# Side-chain swaps in a minibinder against CpaE

The target was CpaE, an ATPase of Flp pilus assembly from Actinomycetes.

Target sequence, possibly one domain of the protein: MTDPYSAWRPPATGKTIGSAHVKGGGTTKTTAAILTGHAYIARGETVDVISFDYFHSAVSWADKAHEGLGLGKAAHRPWPKNYNVEPADTDDDLWSLIHGSAASRRIIDGGPADPESFKKVVRLSDTVILPTEPSYLTIEQVTAAFELVGEIEEEQNRQIDARVLLVRVNPSLALTKDVREALTTVNIPVMESMIRQDGNIARAAHTVPLRCFGYEKVVEELEAS

Starting minibinder, 63 residues: MRDPNKMTARELIEGIRASGSEAAMNVAEVGLEEDGLESPKLYRALVALLTALYRAEERRRRQ

Structure prediction before any mutation:
Amino acid sequence: MTDPYSAWRPPATGKTIGSAHVKGGGTTKTTAAILTGHAYIARGETVDVISFDYFHSAVSWADKAHEGLGLGKAAHRPWPKNYNVEPADTDDDLWSLIHGSAASRRIIDGGPADPESFKKVVRLSDTVILPTEPSYLTIEQVTAAFELVGEIEEEQNRQIDARVLLVRVNPSLALTKDVREALTTVNIPVMESMIRQDGNIARAAHTVPLRCFGYEKVVEELEAS
Amino acid sequence: MRDPNKMTARELIEGIRASGSEAAMNVAEVGLEEDGLESPKLYRALVALLTALYRAEERRRRQ
């Protein structure tokens, strides 16, 4: 009765994926959540995206895409039937939407970039991806997140699959290779998949895109266990 | 090993170089070029990097 988080675990059925971080901008988390969802739809899964965020950018994306108000060059495509995007404004909303979801895949578009919101997402997730732009700050940024994951692993007495997803990668720069090698050297898990800097991702905002821009490989990797 | 939080930026860079990770040293050099040796933002990144390197070294020694 004294632990407010005793019921905060991922549901036993389906798979819950958190897209979250403790620092940095939210648009990378939202893009990862939405495009991962489309990649799962393309694989025949049903998807619920739960927006745990102040501005609910994922909800806006789905609504505008459905209405044909996107800024991309793709022809209008209505939002897929088996793909729902719902806002969670409170802790109770987040818990209820996750545990009430019959979708085969649930994706949490992580909350404000703060430790407490991050831990809430981790508690409810089977897998956590940390979308991270490579920089000299990367080790500092992700170390804080992995420490919080460790706290929840201890709290819940389970191992949590948490991995860095490098995004906005510029392949012409050596920095990405050096960041990946440094992450490996310090034993921070990093996905093999990477998402390149691609202006077409920004143009896909508020659309149902024809491509998943590398997130099909992210999903393939997440499903390989 | 010294506490990285008590080291100067120059000592942190030396520690990172001494780790033998060319990748970690290259990352630190990017930060030096972007923000300079006196930057508090760079300092915190160097502390985090050397701390992570020390922890990884401790794990290897326990094997």

The site spanned two mostly helical stretches of the target. One carried the loop residue Tyr136, followed by Leu137, Ile139, Glu140 and Glu147. The other ran from Leu175 to Asn187, mixing nonpolar side chains with the acidic Asp178 and Glu181. The binder faced them with its second and third helices.

Nothing was measured in a lab: all structures were computed, and each effect was judged from the predicted interface.

## The periphery and the contact with target Tyr136

With E58A in place, the target was predicted to be engaged better than by the starting design. Neither glutamate nor alanine at this position in binder helix 3 made a lasting contact with the target, so contacts did not explain the gain. Removing a negative charge may have suited the acidic site, or alanine may have steadied the helix. This variant became the current lead.

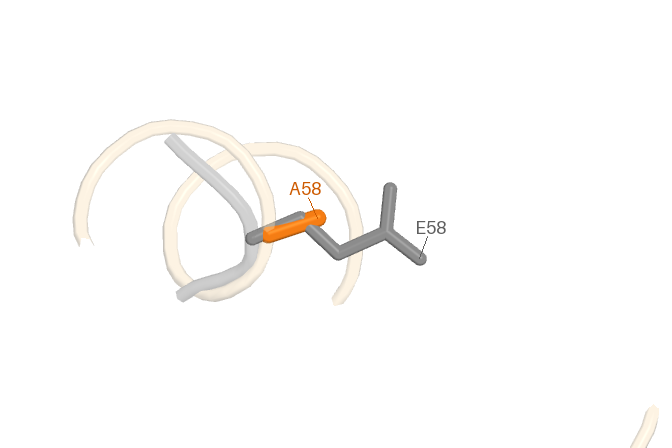
E58A, with the old side chain in gray and the new in orange; target residues, blue in close-ups, were too distant to be drawn here. Each close-up shows one of several predicted models, with close polar atoms joined by dashes; the text counts only contacts that most of the models share.

Engineered into the current lead, L42Y greatly loosened predicted binding. Binder Leu42, in helix 3, had rested against target Tyr136, and with tyrosine there the binder could not be placed reliably. The larger ring probably did not fit, and Leu42 was kept.

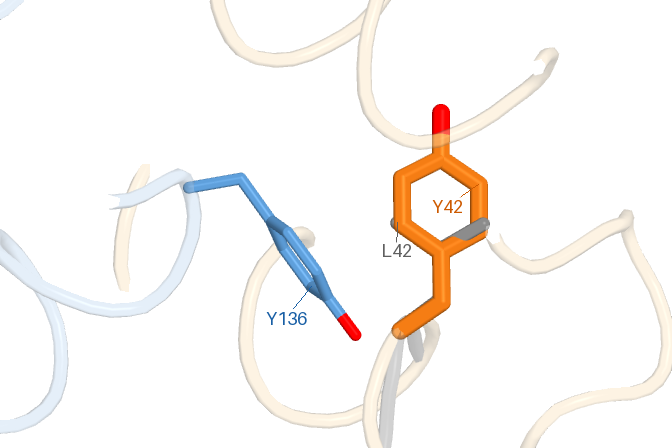
L42Y beside target Tyr136, with the variant laid onto the earlier design's pose.

## Helix 2 and target Asp178 and Glu181

Introducing E22K into the binder increased its predicted affinity. Position 22, in helix 2, had no persistent target partner before or after. It did sit next to binder Ala23, which faced target Asp178 and Glu181, so the charge reversal may have improved longer-range attraction. The current lead now carried E58A and E22K.

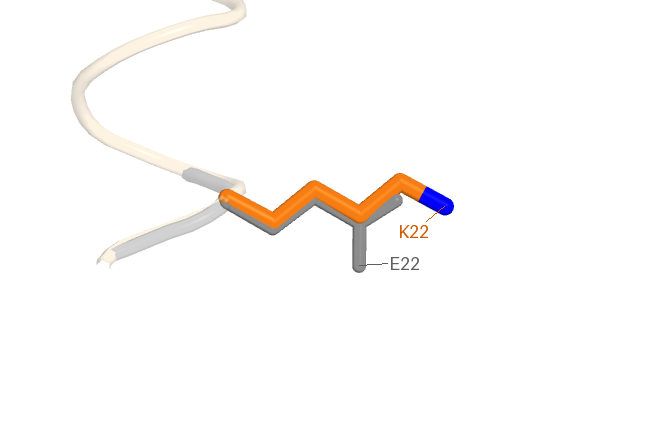
E22K, with no target residue near enough to be drawn.

For A23L, the computed call was far worse. Binder Ala23 had tucked its methyl group against target Asp178 and Glu181, whereas the leucine variant had no dependable binding arrangement. The helices probably approached too closely here to admit a bulky, nonpolar side chain.

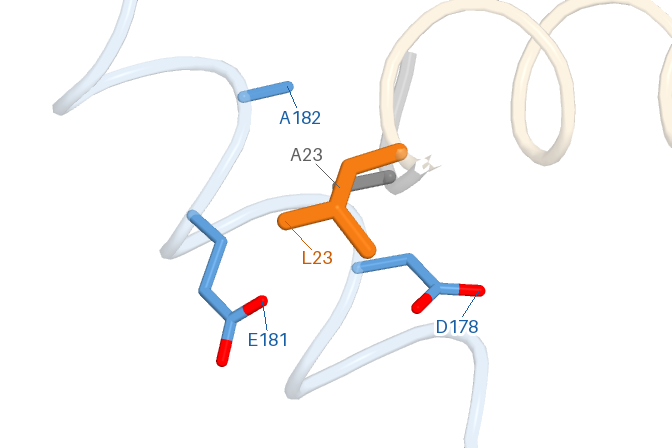
A23L with target Asp178, Glu181 and Ala182.

With A23V in place, modelled engagement was far poorer than with the current lead. Valine kept the contacts with target Asp178 and Glu181 and also reached Ala182, but the added contact may have reflected crowding. Valine also favors helices less than alanine does, though size better explained both swaps. Binder Ala23 stayed.

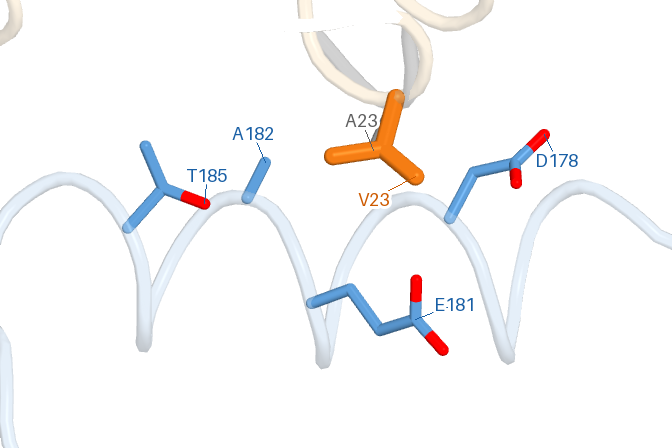
A23V with target Asp178, Glu181, Ala182 and Thr185.

## Around target Tyr136 and Leu137, and out to helix 1

The K41I swap preserved predicted binding. Isoleucine, early in binder helix 3, lay against target Leu137 as lysine had, suggesting that this contact needed only the hydrocarbon part of the side chain. Elsewhere, binder Arg44 came near the similarly charged target Lys23, without an evident net cost. The swap was not carried forward.

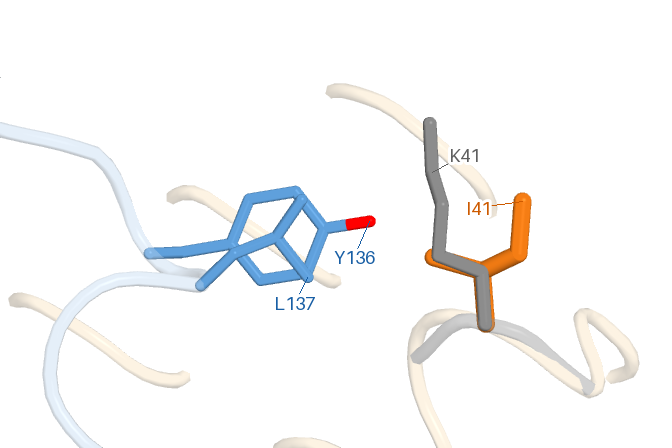
K41I with target Tyr136 and Leu137.

Introducing R10E left the expected affinity about unchanged. Neither side chain at this helix 1 position held a contact with the target. The result suggested that any charge effect at binder positions 22 and 58 depended on location, since a more negative binder was tolerated here. The current lead kept Arg10.

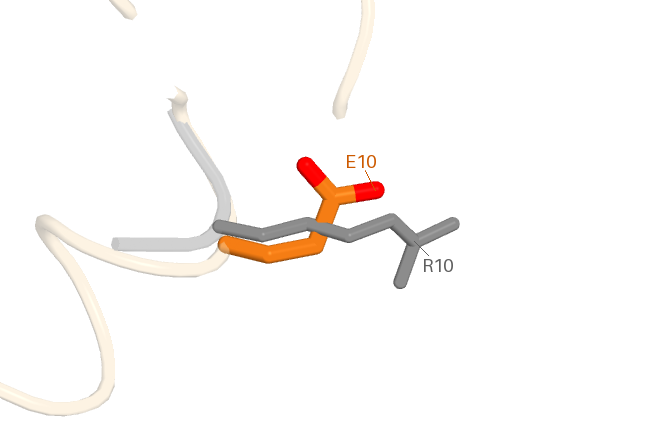
R10E, with no target residue within drawing range.

For L42H, the prediction came out worse. Histidine still met target Tyr136, and binder Val30 gained a contact with that residue too, but a polar ring was probably a poorer partner for it than leucine. With both ring replacements losing ground, binder position 42 appeared to prefer an aliphatic side chain, and leucine remained.

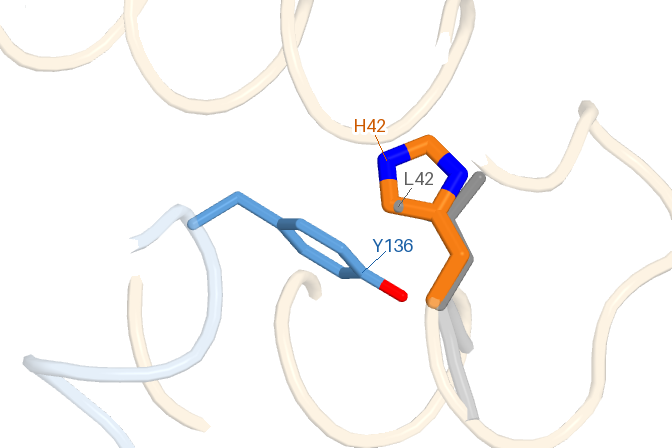
L42H with target Tyr136.

With A45H in place, the target was engaged less well in the model than by the current lead. Binder Ala45, in helix 3, had touched target Tyr136. Histidine kept that contact, hydrogen-bonded to the Tyr136 backbone and reached target Ile139. The cost of fitting a large polar ring into an alanine's space may have outweighed these additions, and the swap was dropped.

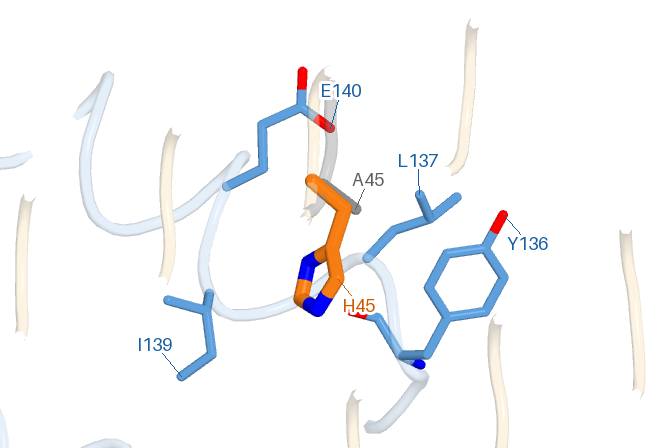
A45H with target Tyr136, Leu137, Ile139 and Glu140.

## Along the face of helix 3

Built into the current lead, A48E weakened predicted binding. Binder residue 48 lay against target Glu140 both as alanine and as glutamate. The swap therefore brought two acidic side chains together, and repulsion was the likely cost. Ala48 was retained.

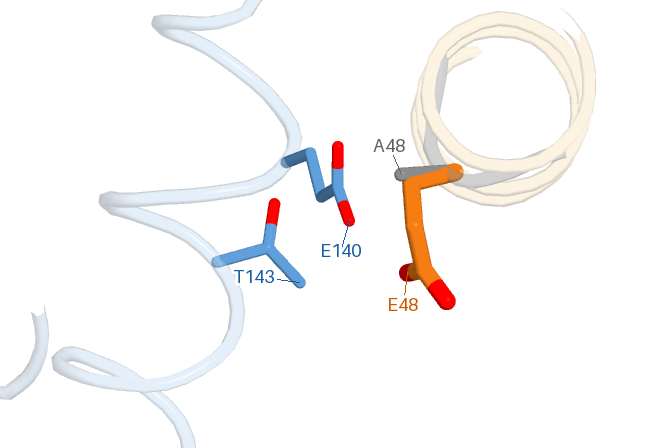
A48E with target Glu140 and Thr143.

Introducing R55K made little difference to computed affinity. Binder Arg55 had formed a salt bridge with target Glu147, while the shorter lysine found no steady partner. That bridge seemed dispensable, at least while a positive charge remained nearby. The current lead kept arginine.

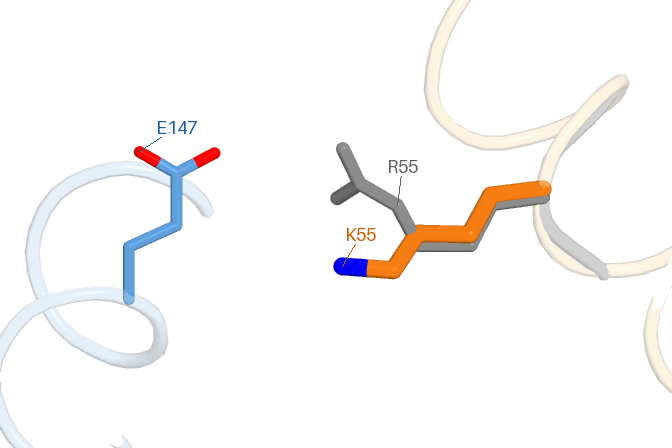
R55K with target Glu147.

For A45P, the predicted call was far worse. Binder Ala45 had sat against target Tyr136, but the proline variant gave no trustworthy placement from which to read contacts. Proline lacks the backbone hydrogen needed for helical hydrogen bonding and probably distorted helix 3. Alanine was thus preferred over both replacements, perhaps because it was both small and helix-friendly.

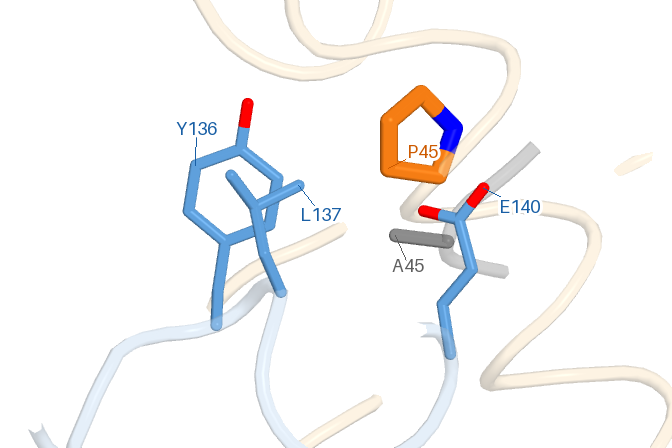
A45P laid onto the earlier design's pose, with target Tyr136, Leu137 and Glu140.

With K41Q in place, the target was predicted to be engaged about as well as by the current lead. Glutamine maintained lysine's contact with target Leu137 and added a hydrogen bond to target Tyr136. Such a bond may gain little when it merely replaces one to water. The swap was not adopted.

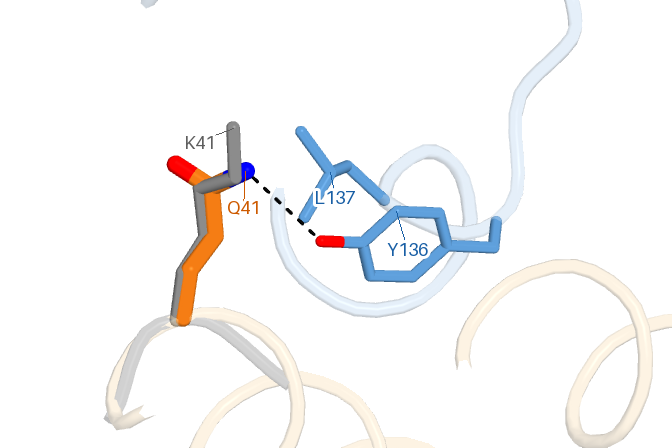
K41Q with target Tyr136 and Leu137.

Engineered into the current lead, K41Y left modelled binding about the same. Tyrosine only grazed target Tyr136, Leu137 and Glu140, where lysine had leaned on Leu137. Three chemically different replacements had now proved neutral, suggesting that even the Leu137 contact contributed little. Binder Lys41 stayed.

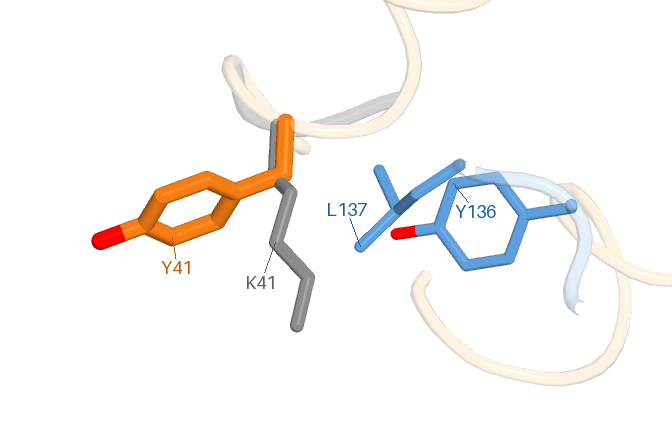
K41Y with target Tyr136 and Leu137.

Introducing A56L sharply decreased predicted affinity. Binder Ala56, late in helix 3, had nestled against target Val186, while leucine contacted target Thr185 instead. The longer side chain probably could not occupy the same space and disturbed the close fit at this end. The swap was discarded.

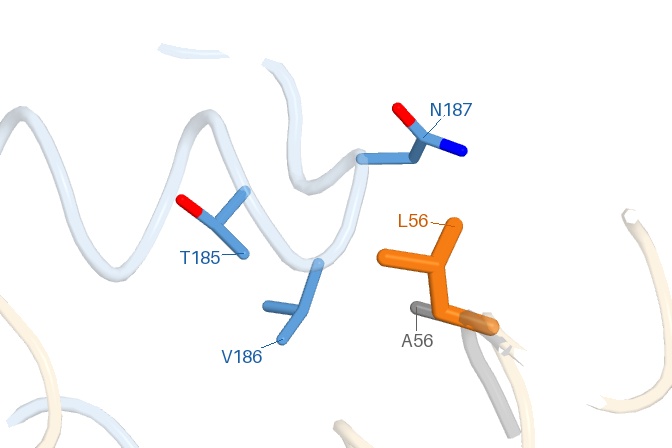
A56L with target Thr185, Val186 and Asn187.

## The whole interface

The best design overall carried E22K and E58A. It was predicted to bind far better than the start, with a confidently modelled interface. It retained the starting contacts and added one between binder Arg59 and target Asn187.

Final sequence: MRDPNKMTARELIEGIRASGSKAAMNVAEVGLEEDGLESPKLYRALVALLTALYRAEARRRRQ

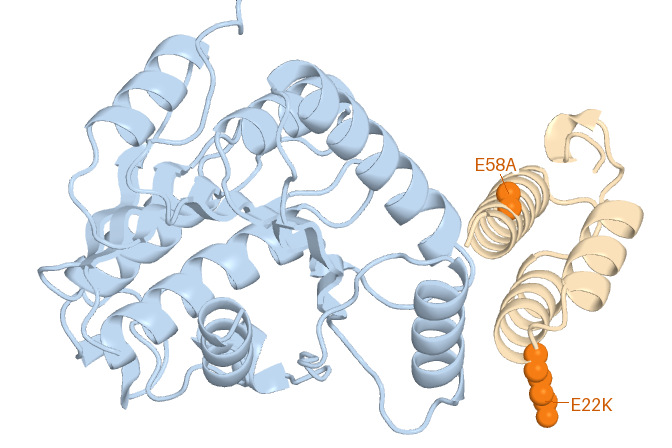
The final complex, with the target in pale blue, the binder in pale orange and the E22K and E58A side chains as orange spheres.

The predictions favored a binder with small side chains where the helices approached the target closely: alanine at position 23 against target Asp178 and Glu181, at 45 against Tyr136, and at 56 against Val186. They also favored leucine at 42 beside target Tyr136, and alanine over an acid at 48 opposite target Glu140.

Other modelled contacts were never varied, so their importance remained untested. Binder Val27, Val30, Leu49, Ala52 and Leu53 together covered target Tyr136, Ile139, Leu175, Val179 and Val186. Binder Asn26 and Asp35 hydrogen-bonded to target Asp178 and Tyr136, respectively, and binder Arg44 paired with target Glu140.

Binder position 41 tolerated varied chemistry, 55 accepted lysine and 10 accepted glutamate. The predictions disfavored extra bulk at 23, 45 and 56, tyrosine or histidine at 42, proline at 45 and negative charge at 48. Overall, they favored leaving the close-fitting core intact and replacing the glutamates just outside it, with lysine at 22 and alanine at 58.